Nanobody substitutions against a Bacteroidota signal transducing protein

The target is a signal transducing protein from Bacteroidota, possibly just one domain of it: MRDWQSVFKDNREYRALIVKEVLEDLDMQPVIVNKKVSAYGFGNFEIFVAPDQVIRAIKIIKEEIKFE

The starting nanobody, numbered sequentially and not by an antibody scheme: QVQLQESGGGLVQAGGSLRLSCAASGHTSSINNMGWFRQAPGKEREFVGAIRWSGGSTSYADSVKDRFTISRDNAKNTVYLEMNNLKPEDTAVYYCAALGRFGNTPDGPLYIIYWGQGTQVTVSS

Predicted structure:
Amino acid sequence: MRDWQSVFKDNREYRALIVKEVLEDLDMQPVIVNKKVSAYGFGNFEIFVAPDQVIRAIKIIKEEIKFE
Amino acid sequence: QVQLQESGGGLVQAGGSLRLSCAASGHTSSINNMGWFRQAPGKEREFVGAIRWSGGSTSYADSVKDRFTISRDNAKNTVYLEMNNLKPEDTAVYYCAALGRFGNTPDGPLYIIYWGQGTQVTVSS
């Protein structure tokens, strides 16, 4: 996974889980990573995809997911 | 548009059980997943569990694994959350959520998350 890239980050786990579910539905094999550091609780949940999925994933997240 | 209505919340003793229901109406043919989230006062909304419409696979948060079960009935528009061995830390407003999948454009389908109004679950010690 050395070439995989972050396509979404949010400090709220539930939003990252929604993104992960959408990308899985589209067969992109997303990975969720908890990058919160222990000191002071800073950090985000991030979604990573393989390099050939990055452009498609970013477009879907930007244009095709509505958080109501 | 999809409308979600939760029911089954209430007051229960620690160690007890409760069954929540979520009925979906409206454009229910678009539903891809349904699930449950919860929010205690002063906390962020957290995932509880979900069921995929295709295949019926389920997933759960670690904190409720082995105690909570998600199922759907024959109507396919209703999801249940069976909560067993309840603990005071399970006290929260429980929200039903549905992930709708719409259309198939050259850029892919549109996804919309729908939320219910919530139902209070209170677990007393």
């Amino acid at each position: 996974m050395r070439d995989w890239q972050s396509v979404f980050k949010d400090n709220r786990e539930y939003r990252a889980l929604i993104v992960k579910e959408v990308l899985e539905d589209l067969d992109m094999q997303p990975v969720i990573v908890n990058k919160k550091v222990s000191a002071y609780g800073f950090g985000n949940f991030e979604i990573f995809v393989a390099p050939d999925q990055v452009i498609r994933a970013i477009k879907i997240i930007k244009e095709e997911i509505k958080f109501e | 548009q999809v409308q979600l209505q939760e029911s089954g919340g209430g007051l229960v003793q620690a160690g007890g059980s409760l069954r929540l229901s979520c009925a979906a109406s409206g454009h229910t043919s678009s539903i891809n997943n349904m699930g449950w989230f919860r929010q205690a006062p002063g906390k962020e909304r957290e995932f509880v569990g979900a069921i995929r419409w295709s295949g019926g696979s389920t997933s759960y948060a670690d904190s409720v694994k082995d105690r909570f079960t998600i199922s759907r009935d024959n109507a396919k528009n209703t999801v249940y959350l069976e909560m067993n061995n309840l603990k005071p830390e399970d006290t929260a407003v429980y929200y039903c959520a549905a992930l709708g999948r719409f259309g198939n454009t050259p850029d892919g389908p549109l996804y919309i998350i729908y939320w219910g109004q919530g139902t209070q679950v209170t677990v007393s010690s």

Nothing here is measured in a laboratory: every structure and outcome is a computed prediction.

1. What happens when the nanobody has serine in place of Asn33 in CDR1 and arginine in place of Pro109 in CDR3? Result: The pair ranks higher and becomes the parent, the design that edits build on and are compared with. Ser33 keeps the hydrogen bond to target Glu21 but loses asparagine's packing there. Pro109 only grazes target Glu64, whereas Arg109 forms a salt bridge with it and lies against both it and target Leu26. That gain plausibly outweighs the nearby like charge of target Arg56, though neither substitution is tested alone.

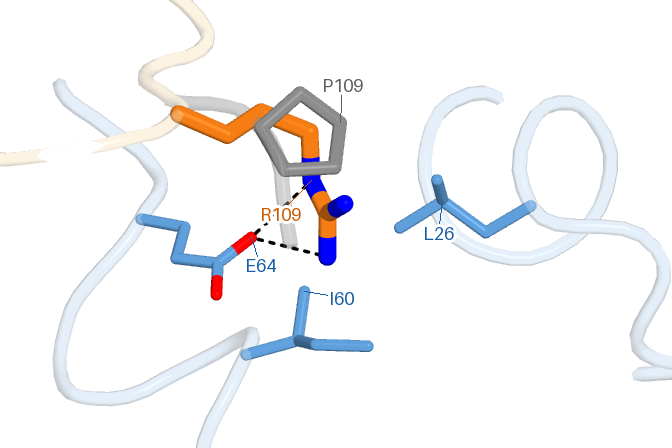
Arginine (orange) in place of Pro109 (gray), with target Leu26, Ile60 and Glu64 (blue). Throughout, dashed lines are the polar contacts of just the one model drawn; the description keeps to bonds found in a majority of the models.

2. What about tyrosine in place of Ser33 and lysine in place of Arg109? Result: This design comes out behind in the prediction and is set aside. Tyr33 hydrogen-bonds to target Glu21 and rests against it. Lys109, although still positive, hardly reaches target Glu64 and loses the Leu26 contact. The binder's Arg52 also loses its salt bridges to target Glu21 and Glu24, and its Leu99 leaves Glu21. The bulky ring may disturb its neighbors, or lysine may be a poor stand-in for arginine's broad tip.

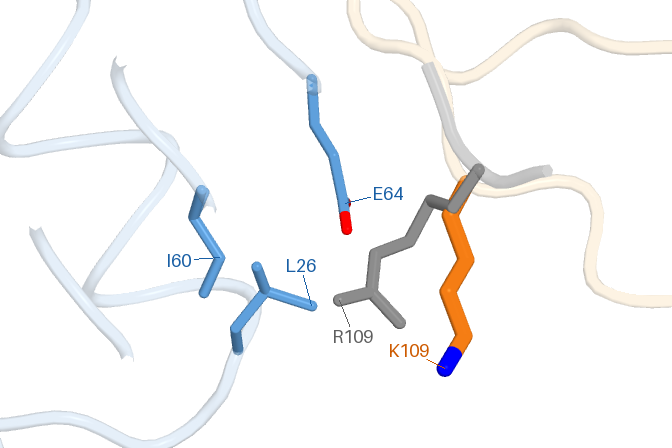
Lysine in place of Arg109, with target Leu26, Ile60 and Glu64.

3. How does CDR3 respond to phenylalanine in place of Tyr111 and valine in place of Ile113? Result: The pair is predicted to destabilize the complex greatly, leaving no reliable model of it. In the parent, Tyr111 lies against target Val22, Asp25 and Leu26, hydrogen-bonds to Asp25, and pairs its backbone with Glu64 and Lys66. Ile113 contacts target Ile18 and Phe67, with a backbone hydrogen bond to Lys66. Phenylalanine lacks the hydroxyl and valine offers less nonpolar surface; either loss could matter.

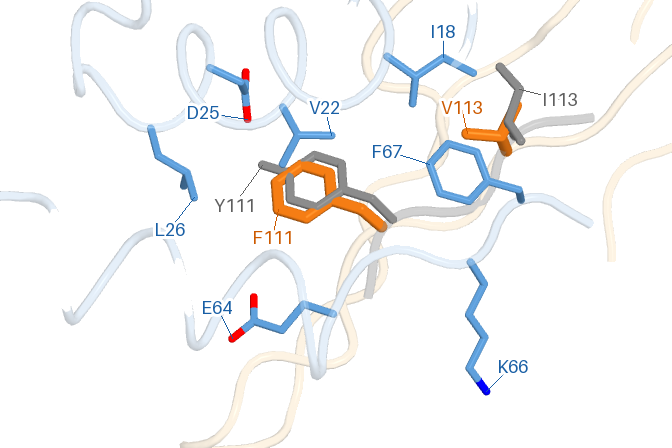
Phenylalanine in place of Tyr111 and valine in place of Ile113, with target Ile18, Val22, Asp25, Leu26 and Phe67.

4. What follows from serine in place of Arg52 in CDR2 and asparagine in place of Arg109? Result: The design ranks far lower, and its placement on the target is uncertain. The parent's Arg52 forms salt bridges with target Glu21 and Glu24, as Arg109 does with Glu64. Short, neutral side chains probably serve this acidic surface poorly, but the loss cannot be divided between them.

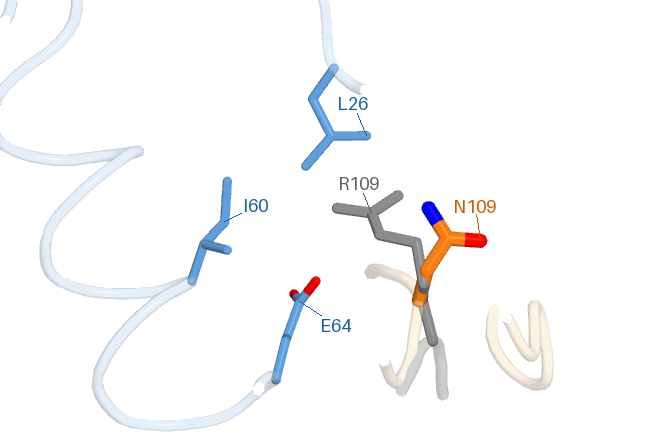
Asparagine in place of Arg109, with target Leu26, Ile60 and Glu64.

5. What does asparagine in place of Tyr111 do? Result: It is expected to reduce affinity sharply, and no trustworthy bound structure emerges. Asparagine can form hydrogen bonds, but it is probably too short and polar to cover target Val22 and Leu26 while also reaching Asp25. As the only edit, it shows how much depends on this position.

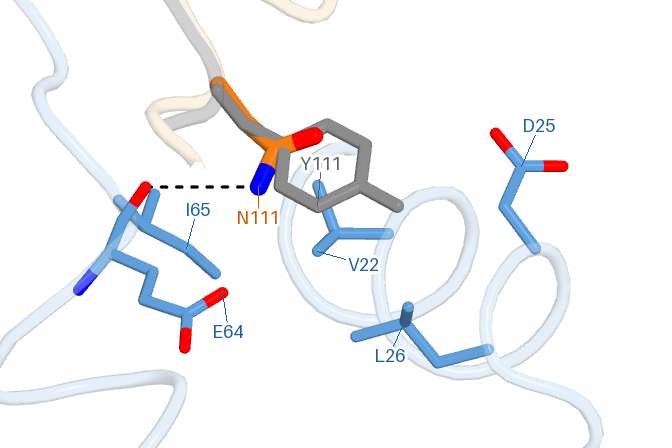
Asparagine in place of Tyr111, with target Val22, Asp25 and Leu26.

6. How does the binder fare with isoleucine in place of Leu99, in CDR3, and serine in place of Tyr111? Result: It falls far behind in the prediction, without a dependable docking position. The parent's Leu99 sits against target Glu21 and Val22, and isoleucine keeps its greasy character while branching nearer the backbone. Serine removes the ring at 111, which the previous step makes the likelier cause.

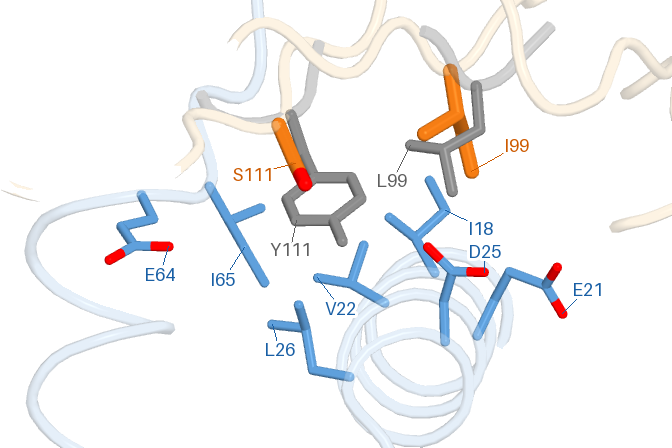
Serine in place of Tyr111 and isoleucine in place of Leu99, with target Glu21, Val22, Asp25 and Leu26.

7. And serine in place of Tyr111 by itself? Result: This is predicted to diminish binding severely, again with no credible complex. Serine alone is therefore enough to account for step 6, which says little about Ile99. A hydroxyl apparently needs the ring beneath it to reach target Asp25 and cover Val22 and Leu26.

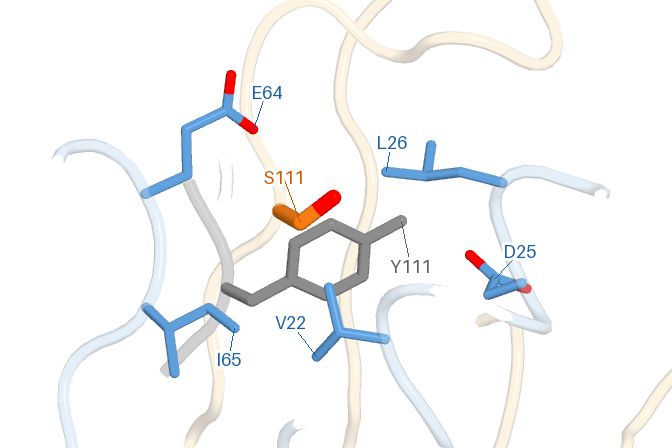
Serine in place of Tyr111, with target Val22, Asp25 and Leu26.

8. What is the effect of valine in place of Asn32 in CDR1? Result: The substitution is expected to enhance affinity and joins the parent. Asn32 only brushes target Glu21 and Asp25, while Val32 settles against Asp25, and the binder's Ser33 now packs against Glu21. The compact, branched side chain seems to seat CDR1 more snugly on this helix, even though the target residues there are charged.

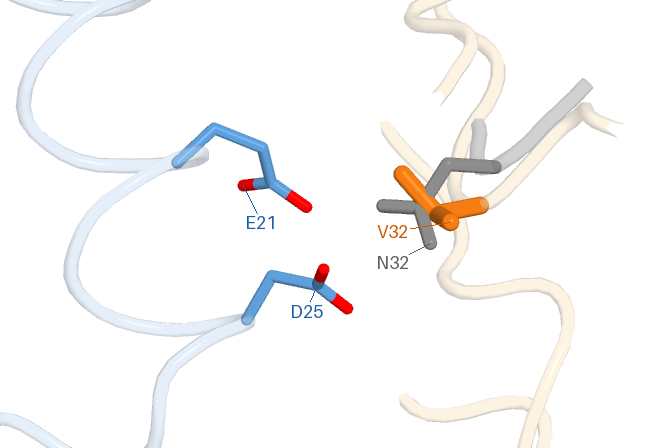
Valine in place of Asn32, with target Glu21 and Asp25.

9. What comes of phenylalanine in place of Ser29 in CDR1 and lysine in place of Ile112 in CDR3? Result: The design comes out ahead in the prediction, and both substitutions carry forward. Neither residue at 29 makes lasting contact with the target, and Lys112 lies against target Lys66 just as isoleucine does. The binder's framework residue Phe37 gains contact with target Leu17, while Ser33 loses its packing against Glu21. Extra positive charge might suit this acidic target, but the contacts do not clearly explain the gain.

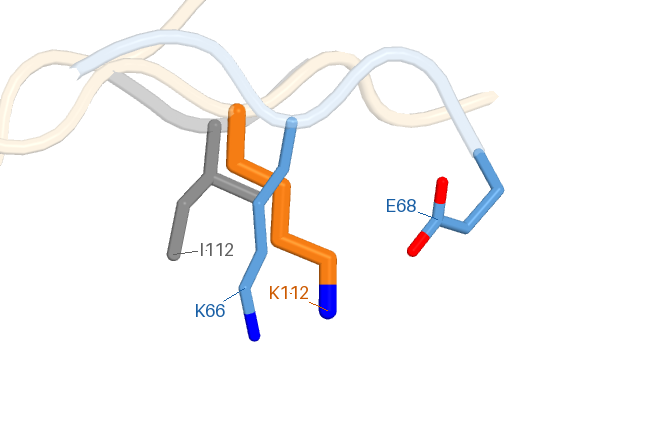
Lysine in place of Ile112, with target Lys66 and Glu68.

10. What if the binder takes asparagine in place of Val32 and serine in place of Arg109? Result: The complex is predicted to be much less stable, and its arrangement is unresolved. The edits remove the side chain resting on target Asp25 and the one that touches Leu26 and pairs with Glu64. Earlier parents dock with Asn32, so that reversal seems unlikely to be the whole cause.

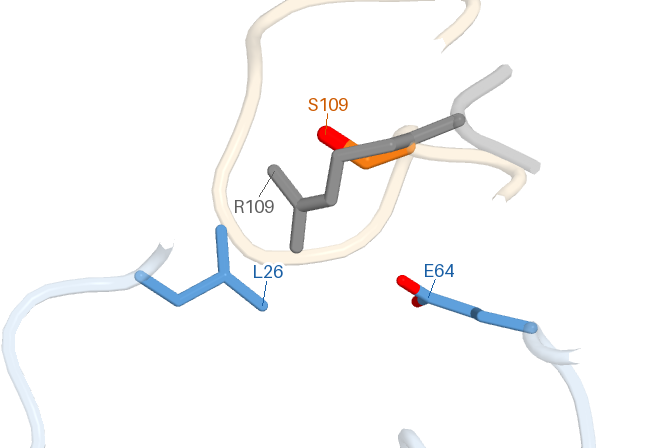
Serine in place of Arg109, with target Leu26 and Glu64.

11. What does alanine in place of Arg109 do on its own? Result: It ranks lower, so arginine stays. Ala109 still fits against target Glu64 and also touches Ile65, but the salt bridge and the Leu26 contact are gone. This isolates a contribution from arginine, probably through both charge and reach, while showing that the modelled complex can form without it.

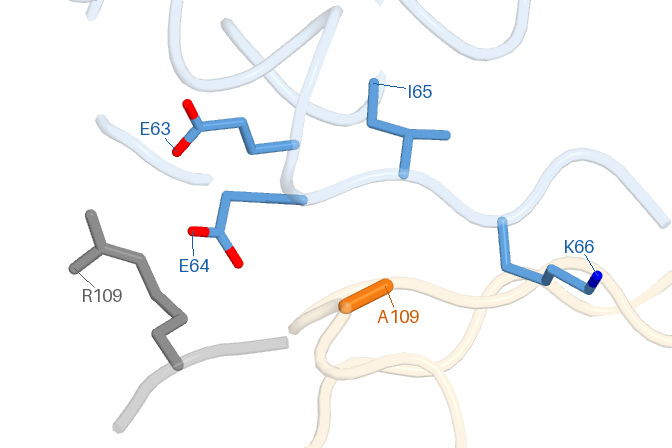
Alanine in place of Arg109, with the old binder overlaid on the new pose beside target Glu63, Glu64, Ile65 and Lys66.

12. What happens in CDR3 with serine in place of Asp107 and lysine in place of Leu110? Result: The prediction is essentially unchanged, and the parent is kept. Position 107 has no persistent target contact either way. Leu110 lies along target Glu64 and Lys66; Lys110 keeps the Glu64 contact, loses Lys66, and hydrogen-bonds to the backbone of Glu63. The exchange may roughly balance out.

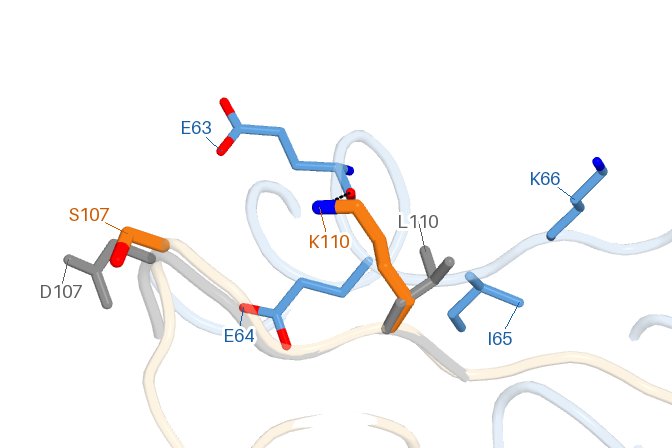
Lysine in place of Leu110 and serine in place of Asp107, with target Glu63, Glu64 and Lys66.

13. How about isoleucine in place of Leu110 and glutamine in place of Tyr111? Result: A large drop in affinity is expected, and the binder finds no convincing position. Glutamine is longer than asparagine or serine, yet it still lacks the flat ring that lies against target Val22, Asp25, Leu26 and Glu64. That fits the earlier results at 111, although altered branching at 110, beside target Glu64 and Lys66, may contribute.

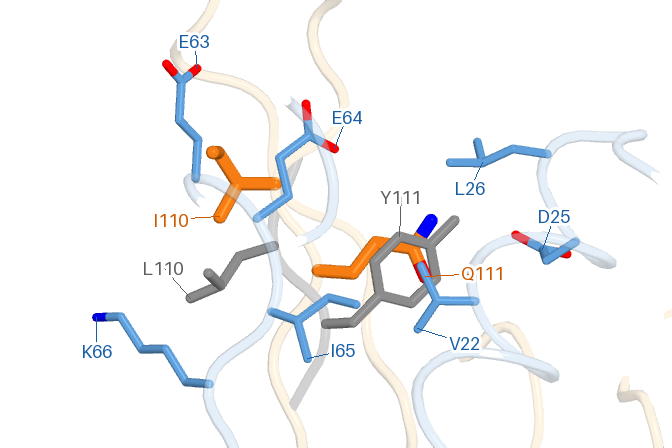
Glutamine in place of Tyr111 and isoleucine in place of Leu110, with target Val22, Asp25, Leu26, Glu64 and Lys66.

14. What do serine in place of Val32 and isoleucine in place of Leu110 bring? Result: The pair ranks far below the parent. Ser32 scarcely meets target Asp25, and the binder's Phe37 loses contact with target Leu17. Ile110 touches the same target residues as leucine, Glu64 and Lys66. The looser contact at 32 agrees with step 8, but these modest changes do not fully explain so large a fall, and neither edit is isolated.

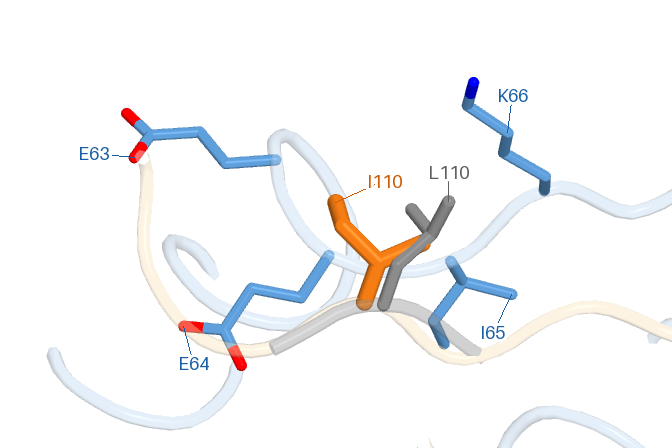
Isoleucine in place of Leu110, with target Glu63, Glu64, Ile65 and Lys66.

15. What does serine in place of Thr105 in CDR3 do? Result: It ranks about level with the parent and is not adopted. Neither side chain engages the target consistently, so removing a methyl group here probably leaves the interface as it is.

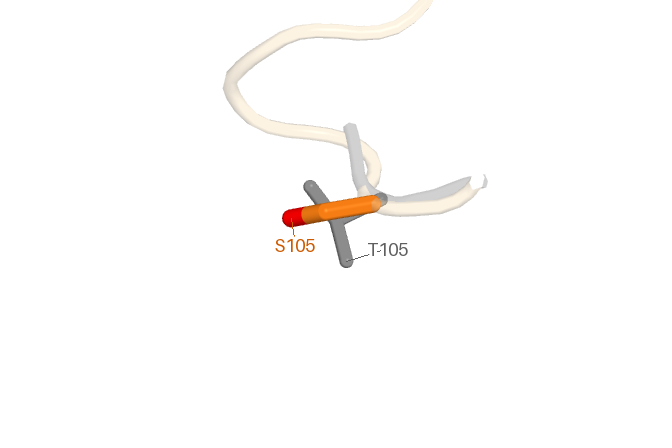
Serine in place of Thr105, with no target residue near enough to draw.

16. What happens with asparagine in place of Val32 and glutamine in place of Leu99? Result: The pair is predicted to weaken binding greatly, and the bound arrangement becomes uncertain. Val32 rests on target Asp25, and Leu99 on Glu21 and Val22. Polar amides probably fit these spots less well, especially against nonpolar Val22, though glutamine's share is not tested separately.

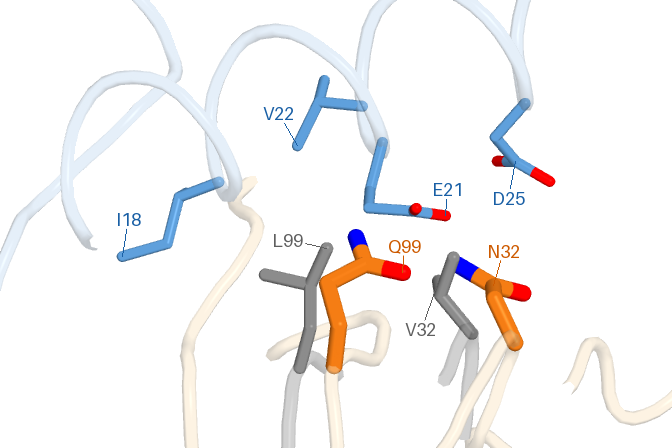
Glutamine in place of Leu99 and asparagine in place of Val32, with target Ile18, Glu21, Val22 and Asp25.

The best design is the parent from step 9, which ranks far above the start and has a confidently predicted interface. It carries phenylalanine in place of Ser29, valine in place of Asn32, serine in place of Asn33, arginine in place of Pro109 and lysine in place of Ile112.

Its sequence: QVQLQESGGGLVQAGGSLRLSCAASGHTFSIVSMGWFRQAPGKEREFVGAIRWSGGSTSYADSVKDRFTISRDNAKNTVYLEMNNLKPEDTAVYYCAALGRFGNTPDGRLYKIYWGQGTQVTVSS

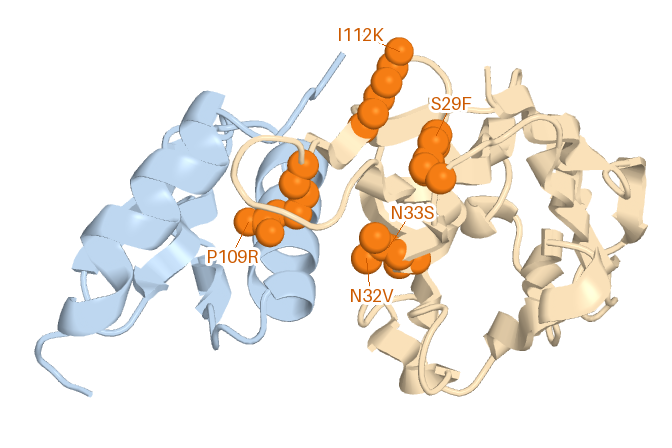
The final complex, with the target pale blue, the binder pale orange, and side chains that differ from the start as orange spheres.

What does this target want from a binder? The predictions favor tyrosine at binder position 111, covering target Val22 and Leu26, hydrogen-bonding to Asp25, and pairing its backbone with Glu64 and Lys66. They favor arginine at 109, reaching target Glu64 and Leu26, and valine at 32, against target Asp25. The binder's Arg52 and Arg101 complement the acidic helix at Glu21, Glu24 and Asp25, though Arg52 is changed only in a pair and Arg101 never.

Nonpolar contact completes the modelled interface: binder Leu99 meets target Val22, Ile113 meets Ile18 and Phe67, and the framework's Phe37, Phe47 and Trp115 cover Tyr14 and Leu17. Binder positions 105 and 107 appear to tolerate serine, and 110 appears to accept lysine as well as leucine.

The predictions argue most clearly against smaller polar residues at 111 and against shortening Arg109. Paired edits also suggest avoiding polar residues at 32 and 99, and caution over seemingly mild swaps such as phenylalanine at 111, valine at 113 or isoleucine at 110.